Researcher: The binder covers a patch of helices and strand near the start of the target chain, an amidohydrolase-related domain-containing protein from the FCB group. The binder is a 66-residue minibinder.

Target: MERYVKDHGVCGLRIQGRIIEMDPVDQPATTPLWKKAADLGITLDVNVSQDEYDAVAWRAREFPDLRIVLDYCGYVSPNLYPPEPTVDAVVRLADLPNVYTKLSFLGAAIAGGFPCADVHWMLRRVVDAFGAERCVFGTNSPTAQKLWTWS

Starting binder: PLRRDFLTDDIVLVDYTDPDNPVEITDADLEEAKAQGGELPVYQFFVDPDDPNRLVGPFPITIFFN

Predicted complex (target, then binder):
């Protein structure tokens, strides 16, 4: 893994969780992956929904220097019904300073002119909790540029 | 079959689309992925922390580039 980072410019890994029917992201066998990402100073993207937020929080405390990025804002979405419990849960992850979030689904909905009241309050809650510096908009790159200014 | 010695690094990346013929990811595979979109889906195995002769996996992961 070190050679891939040094010689080929690998900057991150993504792990898959229960949202796509994989084993839990925090199972003991994944510890070497989390540790290697932390030791190499690369980003670890996590594809998890609410049922794995506690797993992410536990790993974030275990590896406080690891940059952890939630794909799809941890699946906070205007399609949740009701959305408030999941928004509350992802906001609690913002208490961990090494947890970042992509805004791609919420940000794309706003940029695409989605009928907007239900989406803007979710985005506001998330950005207020994480701070703009811990939010990214774009594909899966942790360096993706913001497509809009926060209003 | 996967050999334990390719796991002398804690993390080794393999193509496991055929479970009978796992193939270690090469430098050429990495450079091709970098040129074509900056992501490479692969599989990973770990040595079982409780049994040094047991592999645990496959775990699907994606690696990505700047």
């Amino acid at each position: 893994m070190e050679r891939y980072v040094k010689d080929h410019g690998v900057c991150g890994l993504r792990i898959q969780g229960r949202i796509i029917e994989m084993d839990p992201v925090d199972q003991p066998a994944t510890t070497p992956l989390w540790k290697k990402a932390a030791d190499l100073g690369i980003t670890l993207d996590v594809n998890v929904s609410q049922d794995e937020y506690d797993a992410v929080a536990w790993r974030a405390r275990e590896f406080p220097d690891l940059r952890i990025v939630l794909d799809y804002c941890g699946y906070v979405s205007p399609n949740l019904y009701p959305p408030e419990p999941t928004v509350d849960a992802v906001v609690r992850l913002a208490d961990l300073p090494n947890v970042y979030t992509k805004l791609s689904f919420l940000g794309a909905a706003i940029a695409g002119g989605f009928p907007c009241a239900d989406v803007h309050w979710m985005l506001r809650r998330v950005v207020d909790a994480f701070g703009a510096e811990r939010c990214v908009f774009g594909t899966n790159s942790p360096t993706a540029q913001k497509l809009w200014t926060w209003s | 079959p996967l050999r334990r010695d390719f796991l002398t690094d804690d993390i080794v990346l393999v193509d496991y689309t055929d479970p009978d013929n796992p193939v270690e990811i090469t430098d050429a595979d990495l450079e091709e992925a970098k040129a074509q979109g900056g992501e490479l889906p692969v599989y990973q195995f770990f040595v079982d922390p409780d049994d040094p002769n047991r592999l645990v996996g496959p775990f699907p992961i994606t690696i990505f580039f700047n």

Modeller: Every structure and outcome here comes from computation, not experiment. Each round mutates the working design, and only improvements carry forward.

Researcher: First is E39I/I63E/F64W. Binder Glu39 pairs with target Arg14, Ile63 touches target Val10 and Leu13, and Phe64 lies along the target strand, bonding backbone to backbone. Keep it or drop it?

Modeller: Drop it; predicted binding suffers, and no reliable pose emerges. Losing a salt bridge, putting charge against hydrophobic residues or enlarging the ring could each be responsible.

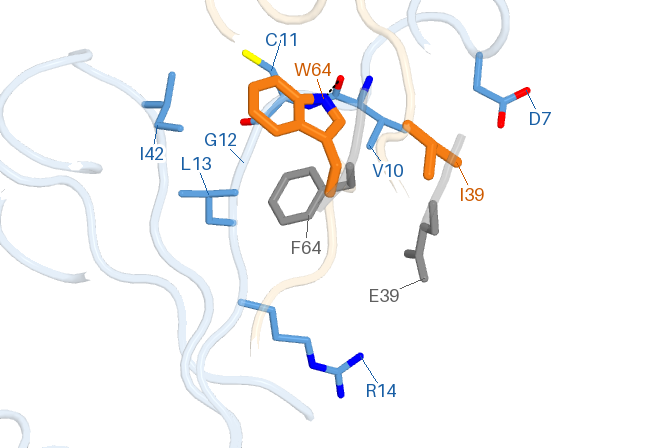
F64W and E39I near target Cys11, Gly12, Leu13 and Arg14, with old side chains gray, new ones orange and the target blue. Each close-up shows one of several predicted models, with close polar atoms joined by dashes; the text follows the consensus of the predictions, so the two can differ.

Researcher: Binder Asp27 forms a salt bridge with target Arg3. Does D27Y/I63Q tighten or loosen the modelled complex?

Modeller: It loosens it, leaving the placement uncertain. Tyrosine lacks the charge to pair with arginine, and glutamine is polar for a hydrophobic site; either may matter.

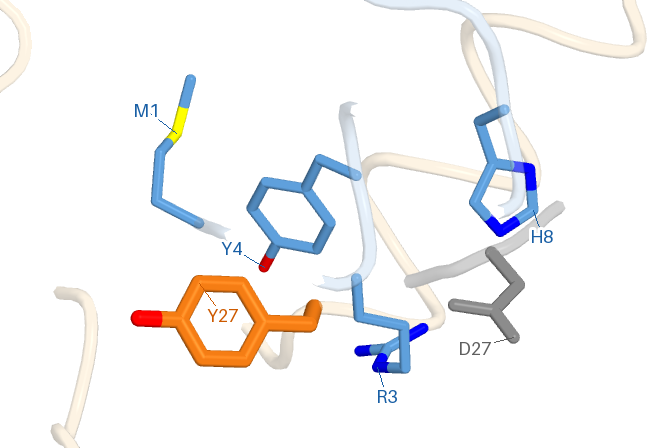
D27Y, overlaid on the earlier pose, near target Arg3 and His8.

Researcher: Binder Phe65 rests against target His8 and Val10. Does F65K reduce the hold?

Modeller: Yes, the predicted hold is reduced, with no dependable pose. A flexible, charged lysine probably cannot replace the ring's broad nonpolar face.

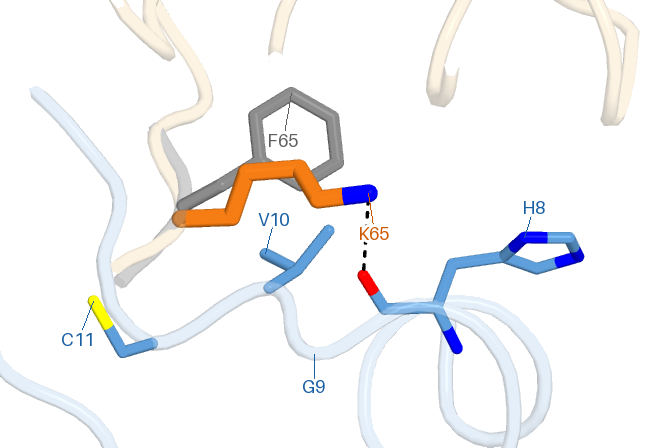
F65K near target His8 and Val10.

Researcher: Binder Asp10 only grazes target Lys36. Say what D10N does to the interaction.

Modeller: Nothing notable in the prediction. Asn10 makes no lasting contact, so the charge seems dispensable here. The working design stays.

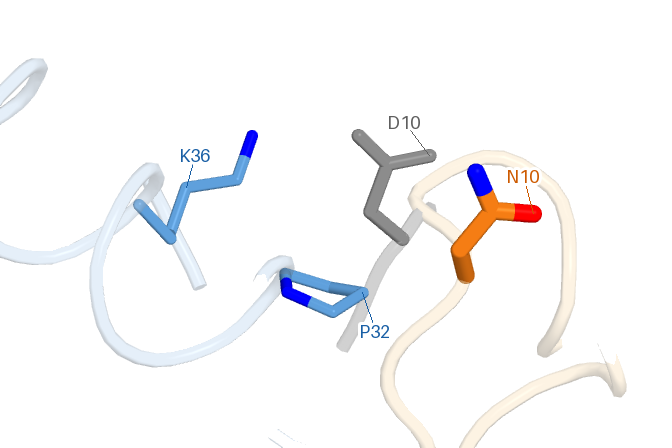
D10N near target Pro32 and Lys36.

Researcher: Binder Ile11 touches target Met1, Leu33 and Lys36, and binder Leu13 touches target Met1 and Tyr4. Would you keep I11F/L13I?

Modeller: Keep it; predicted binding improves, making this the working design. Phe11 meets target Pro32, Leu33 and Lys36, while Ile13 just brushes Met1. Binder Ile25 and Ile63 now reach target Tyr4. The larger ring may cover the helix better, though neither mutation is tested alone.

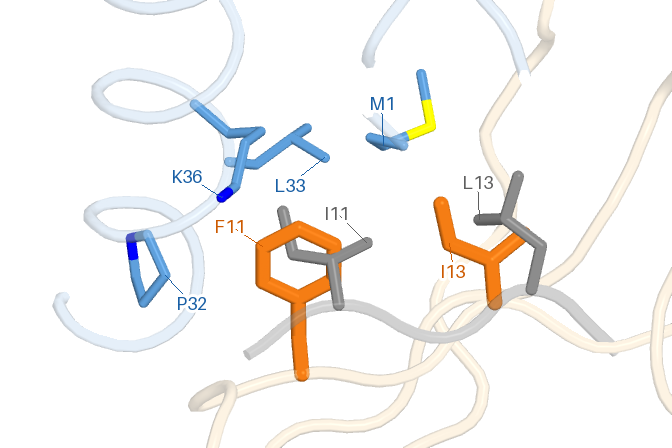
I11F/L13I near target Met1, Pro32, Leu33 and Lys36, with the old binder overlaid on the new pose.

Researcher: Binder Ile63 and Phe65 now cover target Tyr4, His8, Gly9, Val10 and Leu13 between them. Does I63N/F65I tighten or loosen the model's complex?

Modeller: It loosens it greatly, and no convincing pose remains. A polar amide and a missing ring probably leave this patch poorly covered.

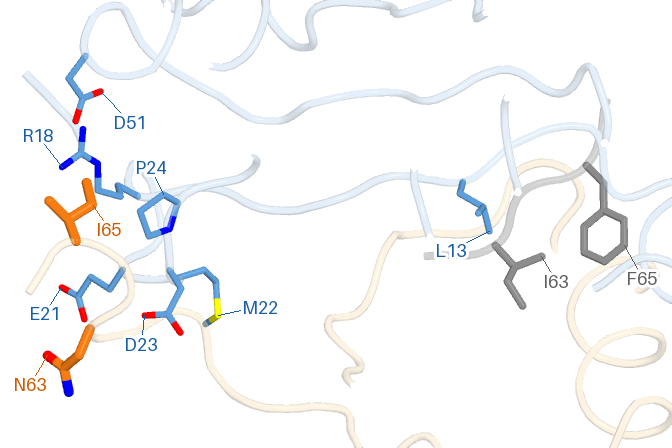
F65I and I63N, overlaid on the earlier pose, with target Leu13, Arg18 and Met22.

Researcher: Binder Leu30 sits against target Tyr4 and His8, while Phe64 and Phe65 line the target strand and the loop before it. Does L30N/F64L/F65V reduce the hold?

Modeller: Yes, sharply in the prediction, and the pose is unresolved. All three give up nonpolar surface, a plausible shared cause.

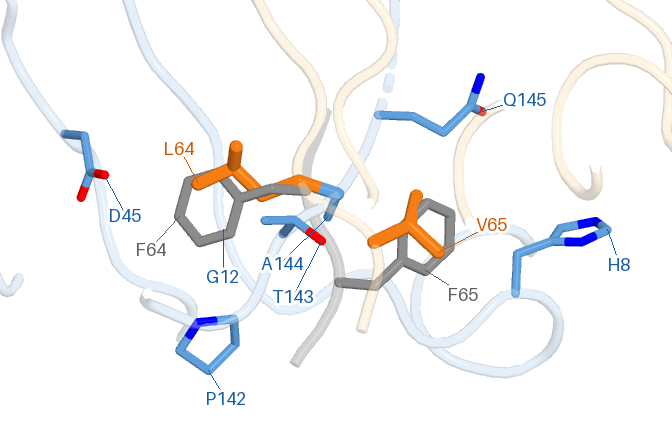
F64L and F65V with target His8, Gly12 and Asp45.

Researcher: Binder Glu31 hydrogen-bonds to target His8, and binder Ile61 touches target Leu33. Say what E31L/I61E does.

Modeller: It loosens the predicted interaction greatly, with no trustworthy pose. One mutation removes a hydrogen bond and the other brings charge to a leucine; this round cannot separate them.

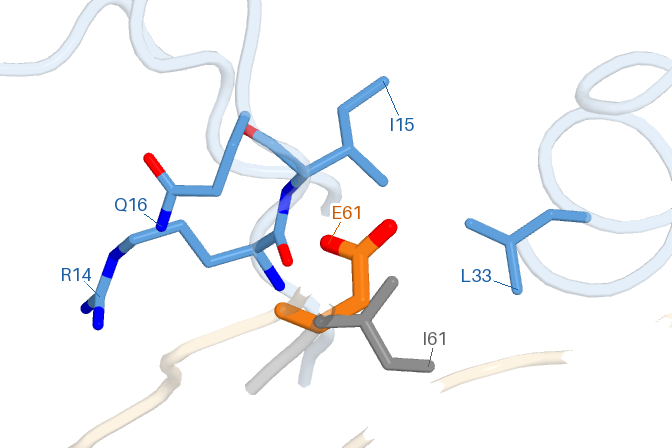
I61E, overlaid on the earlier pose, near target Ile15 and Leu33.

Researcher: Binder Asp10 now touches target Pro32, and Leu30 still meets target Tyr4 and His8. Keep or drop D10G/L30D?

Modeller: Drop it; predicted binding suffers badly and the binder finds no clear position. Burying aspartate against those rings could be costly, though glycine may also slacken the loop.

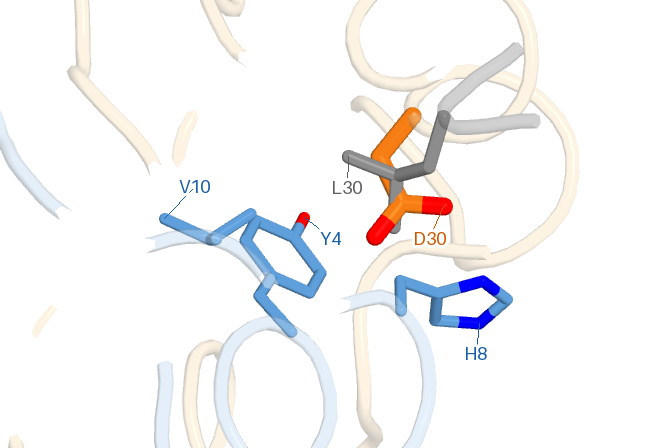
L30D, overlaid on the earlier pose, near target Tyr4, His8 and Val10.

Researcher: Does E31L alone, at the binder glutamate that bonds to target His8, tighten or loosen the complex?

Modeller: It loosens the modelled complex greatly, again without a reliable pose. Leucine cannot accept a hydrogen bond, so that polar link appears important. This mutation could explain the E31L/I61E result by itself.

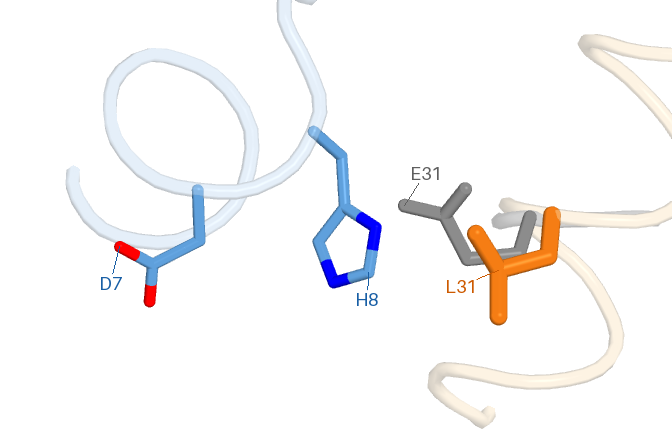
E31L near target Asp7 and His8.

Researcher: Binder Asp5 has no stable contact, Phe59 skims target Asp23 and Gln27, and Pro60 touches target Met22. Does D5E/F59H/P60K reduce the hold?

Modeller: No, the predicted hold becomes firmer, and this becomes the working design. His59 meets target Ile15, Asp23 and Thr30 and hydrogen-bonds to Gln27. Lys60 makes a backbone bond with target Gln16, while Glu5 stays uninvolved. Unlike proline, lysine has a backbone NH, which may extend the strand pairing, but no mutation is isolated.

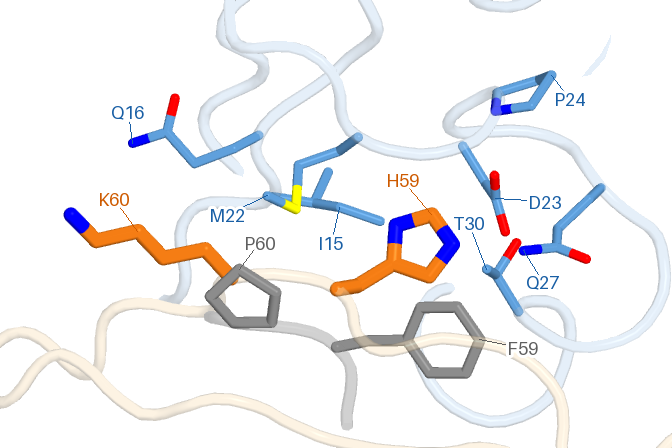
F59H and P60K near target Ile15, Gln16, Asp23 and Gln27.

Researcher: Binder Gln44 has no regular partner on the target. Say what Q44A does.

Modeller: It tightens the predicted interaction and joins the working design. Ala44 makes no steady contact either. Binder Asp9 gains a salt bridge with target Lys36, while binder Glu39 loses its bridge to Arg14 and His59 its bond to Gln27. These shifts don't clearly explain the gain.

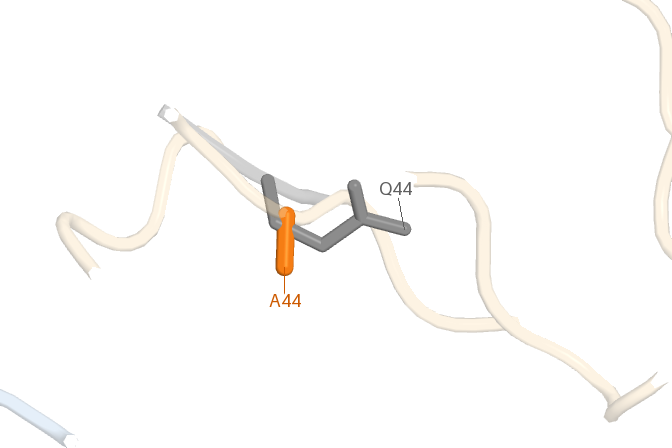
Q44A, with no target residue close enough to draw.

Researcher: Binder Phe46 lies against target Ala29, Thr30 and Leu33. Would you keep F46L?

Modeller: Drop it; predicted binding suffers badly. Leu46 touches the same residues, so local contacts don't explain it. Binder His59, Ile63 and Asn66 lose contacts, suggesting the ring helps seat the whole binder.

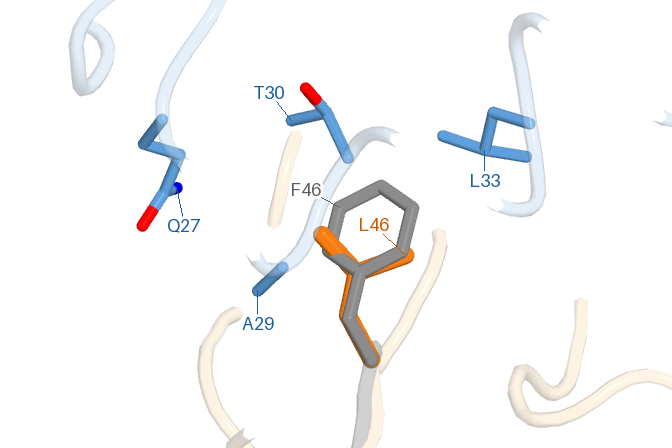
F46L near target Ala29, Thr30 and Leu33.

Researcher: Binder Val12 and Val42 have no consistent target contact. Does V12I/V42A tighten or loosen the complex?

Modeller: Neither; the modelled complex is about as strong. Both new side chains stay off the interface, which probably explains the tolerance. The working design stays.

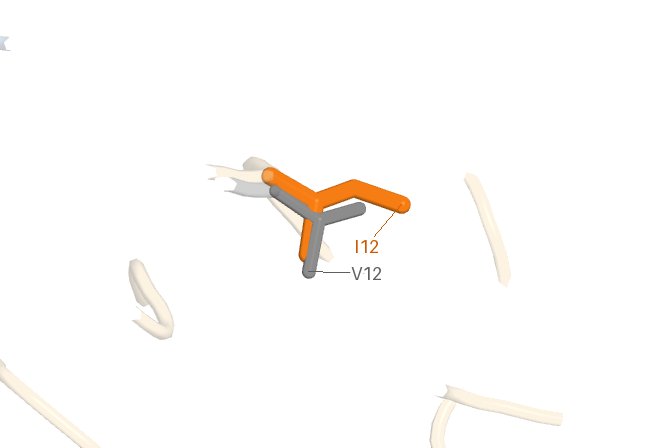
V12I, with no target residue near enough to show.

Researcher: Binder Ile61 lightly touches target Arg14, Ile15, Gln16 and Leu33, and Phe65 covers target His8 and Val10. Does I61D/F65V reduce the hold?

Modeller: Yes, the predicted hold is much reduced. Asp61 contacts target Arg14, Val65 only skims its site, and binder Lys60 loses its backbone bond to Gln16. The paired strand may be disturbed at both ends.

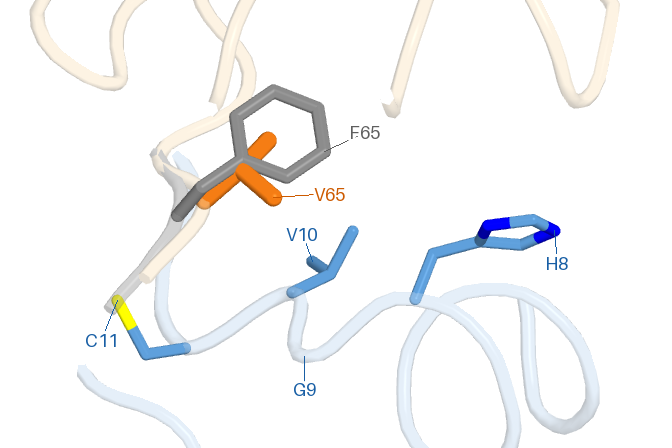
F65V near target His8, Gly9, Val10 and Cys11.

Researcher: Binder Lys60 bonds to target Gln16 and touches Met22, and Phe46 sits on the helix around target Ala29. Say what F46L/K60Y does.

Modeller: It loosens the predicted interaction greatly. Tyr60 touches target Gln16, Ile20 and Met22 without the backbone bond, and Leu46 shifts to Pro32 and Leu33. F46L is harmful alone, so tyrosine's effect is unclear.

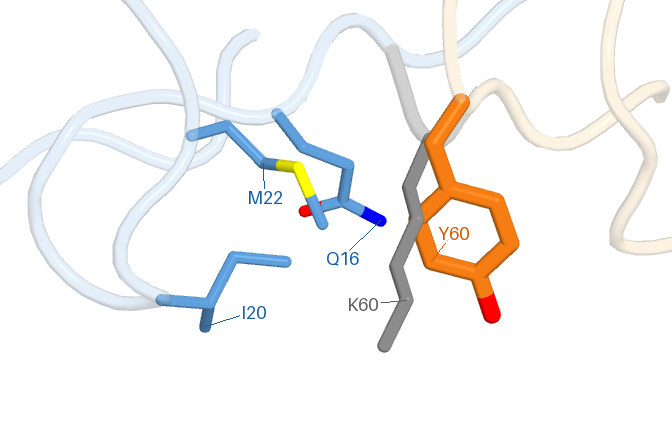
K60Y near target Gln16, Ile20 and Met22.

Researcher: Binder Val56 touches target Ala29, as Phe46 does, and Phe65 meets target His8 and Val10. Keep or drop F46N/V56Q/F65Y?

Modeller: Drop it; predicted binding suffers. Asn46 touches only target Pro32, and Gln56 grazes Ala29 and Pro32, while Tyr65 retains the old ring's contacts. Poorer cover of that helix is a likely cause, though unproven.

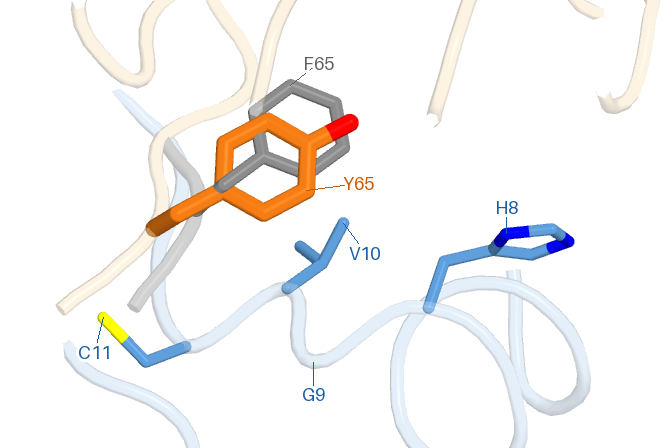
F65Y near target His8, Gly9 and Val10.

Researcher: Binder Phe11 spans target Met1, Pro32, Leu33 and Lys36, Leu30 meets target Tyr4 and His8, and binder Arg54 has no fixed partner. Does F11L/L30D/R54K tighten or loosen the complex?

Modeller: It loosens the modelled complex greatly. Leu11 just brushes target Met1 and Leu33, Asp30 and Lys54 make no steady contact, and binder Glu31 loses its bond to His8. Weaker packing at both 11 and 30 probably contributes.

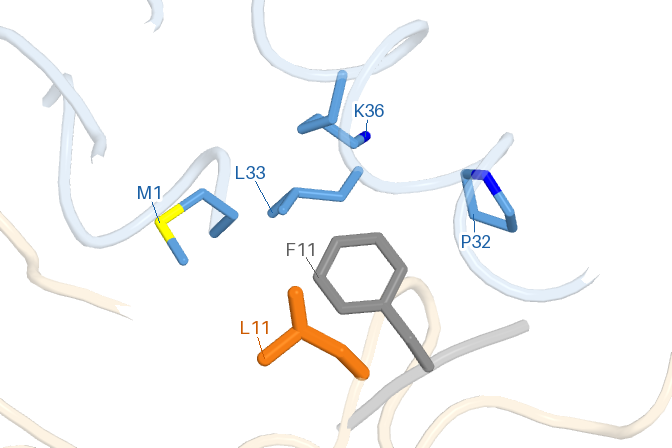
F11L near target Met1, Pro32, Leu33 and Lys36.

Researcher: Which design is best overall?

Modeller: The one carrying D5E/I11F/L13I/Q44A/F59H/P60K. It is predicted to bind far better than the start, with a confidently modelled interface.

Final binder: PLRREFLTDDFVIVDYTDPDNPVEITDADLEEAKAQGGELPVYAFFVDPDDPNRLVGPHKITIFFN

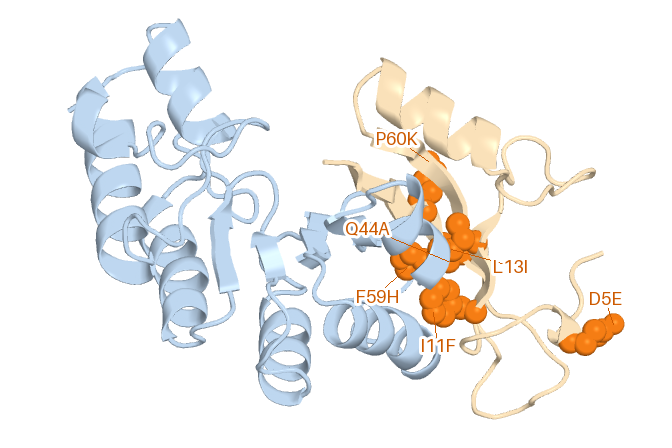
The whole final complex, with the target pale blue, the binder pale orange and side chains that differ from the start as orange spheres.

Researcher: What does this target want from a binder?

Modeller: The predictions favor a strand whose backbone, at binder positions 60, 62 and 64, pairs with the target from Cys11 to Gln16. Around it they favor Phe46 against target Ala29, Thr30 and Leu33, an aromatic ring at 65 against His8 and Val10, and Glu31 hydrogen-bonding to His8. Single mutations support those three side chains.

From combined mutations only, they also favor Phe11, nonpolar side chains at 30, 61, 63 and 64, Asp27 beside target Arg3, and His59 with Lys60. Avoid shrinking the interface rings, putting polar or charged groups on the hydrophobic patches, or making position 31 nonpolar.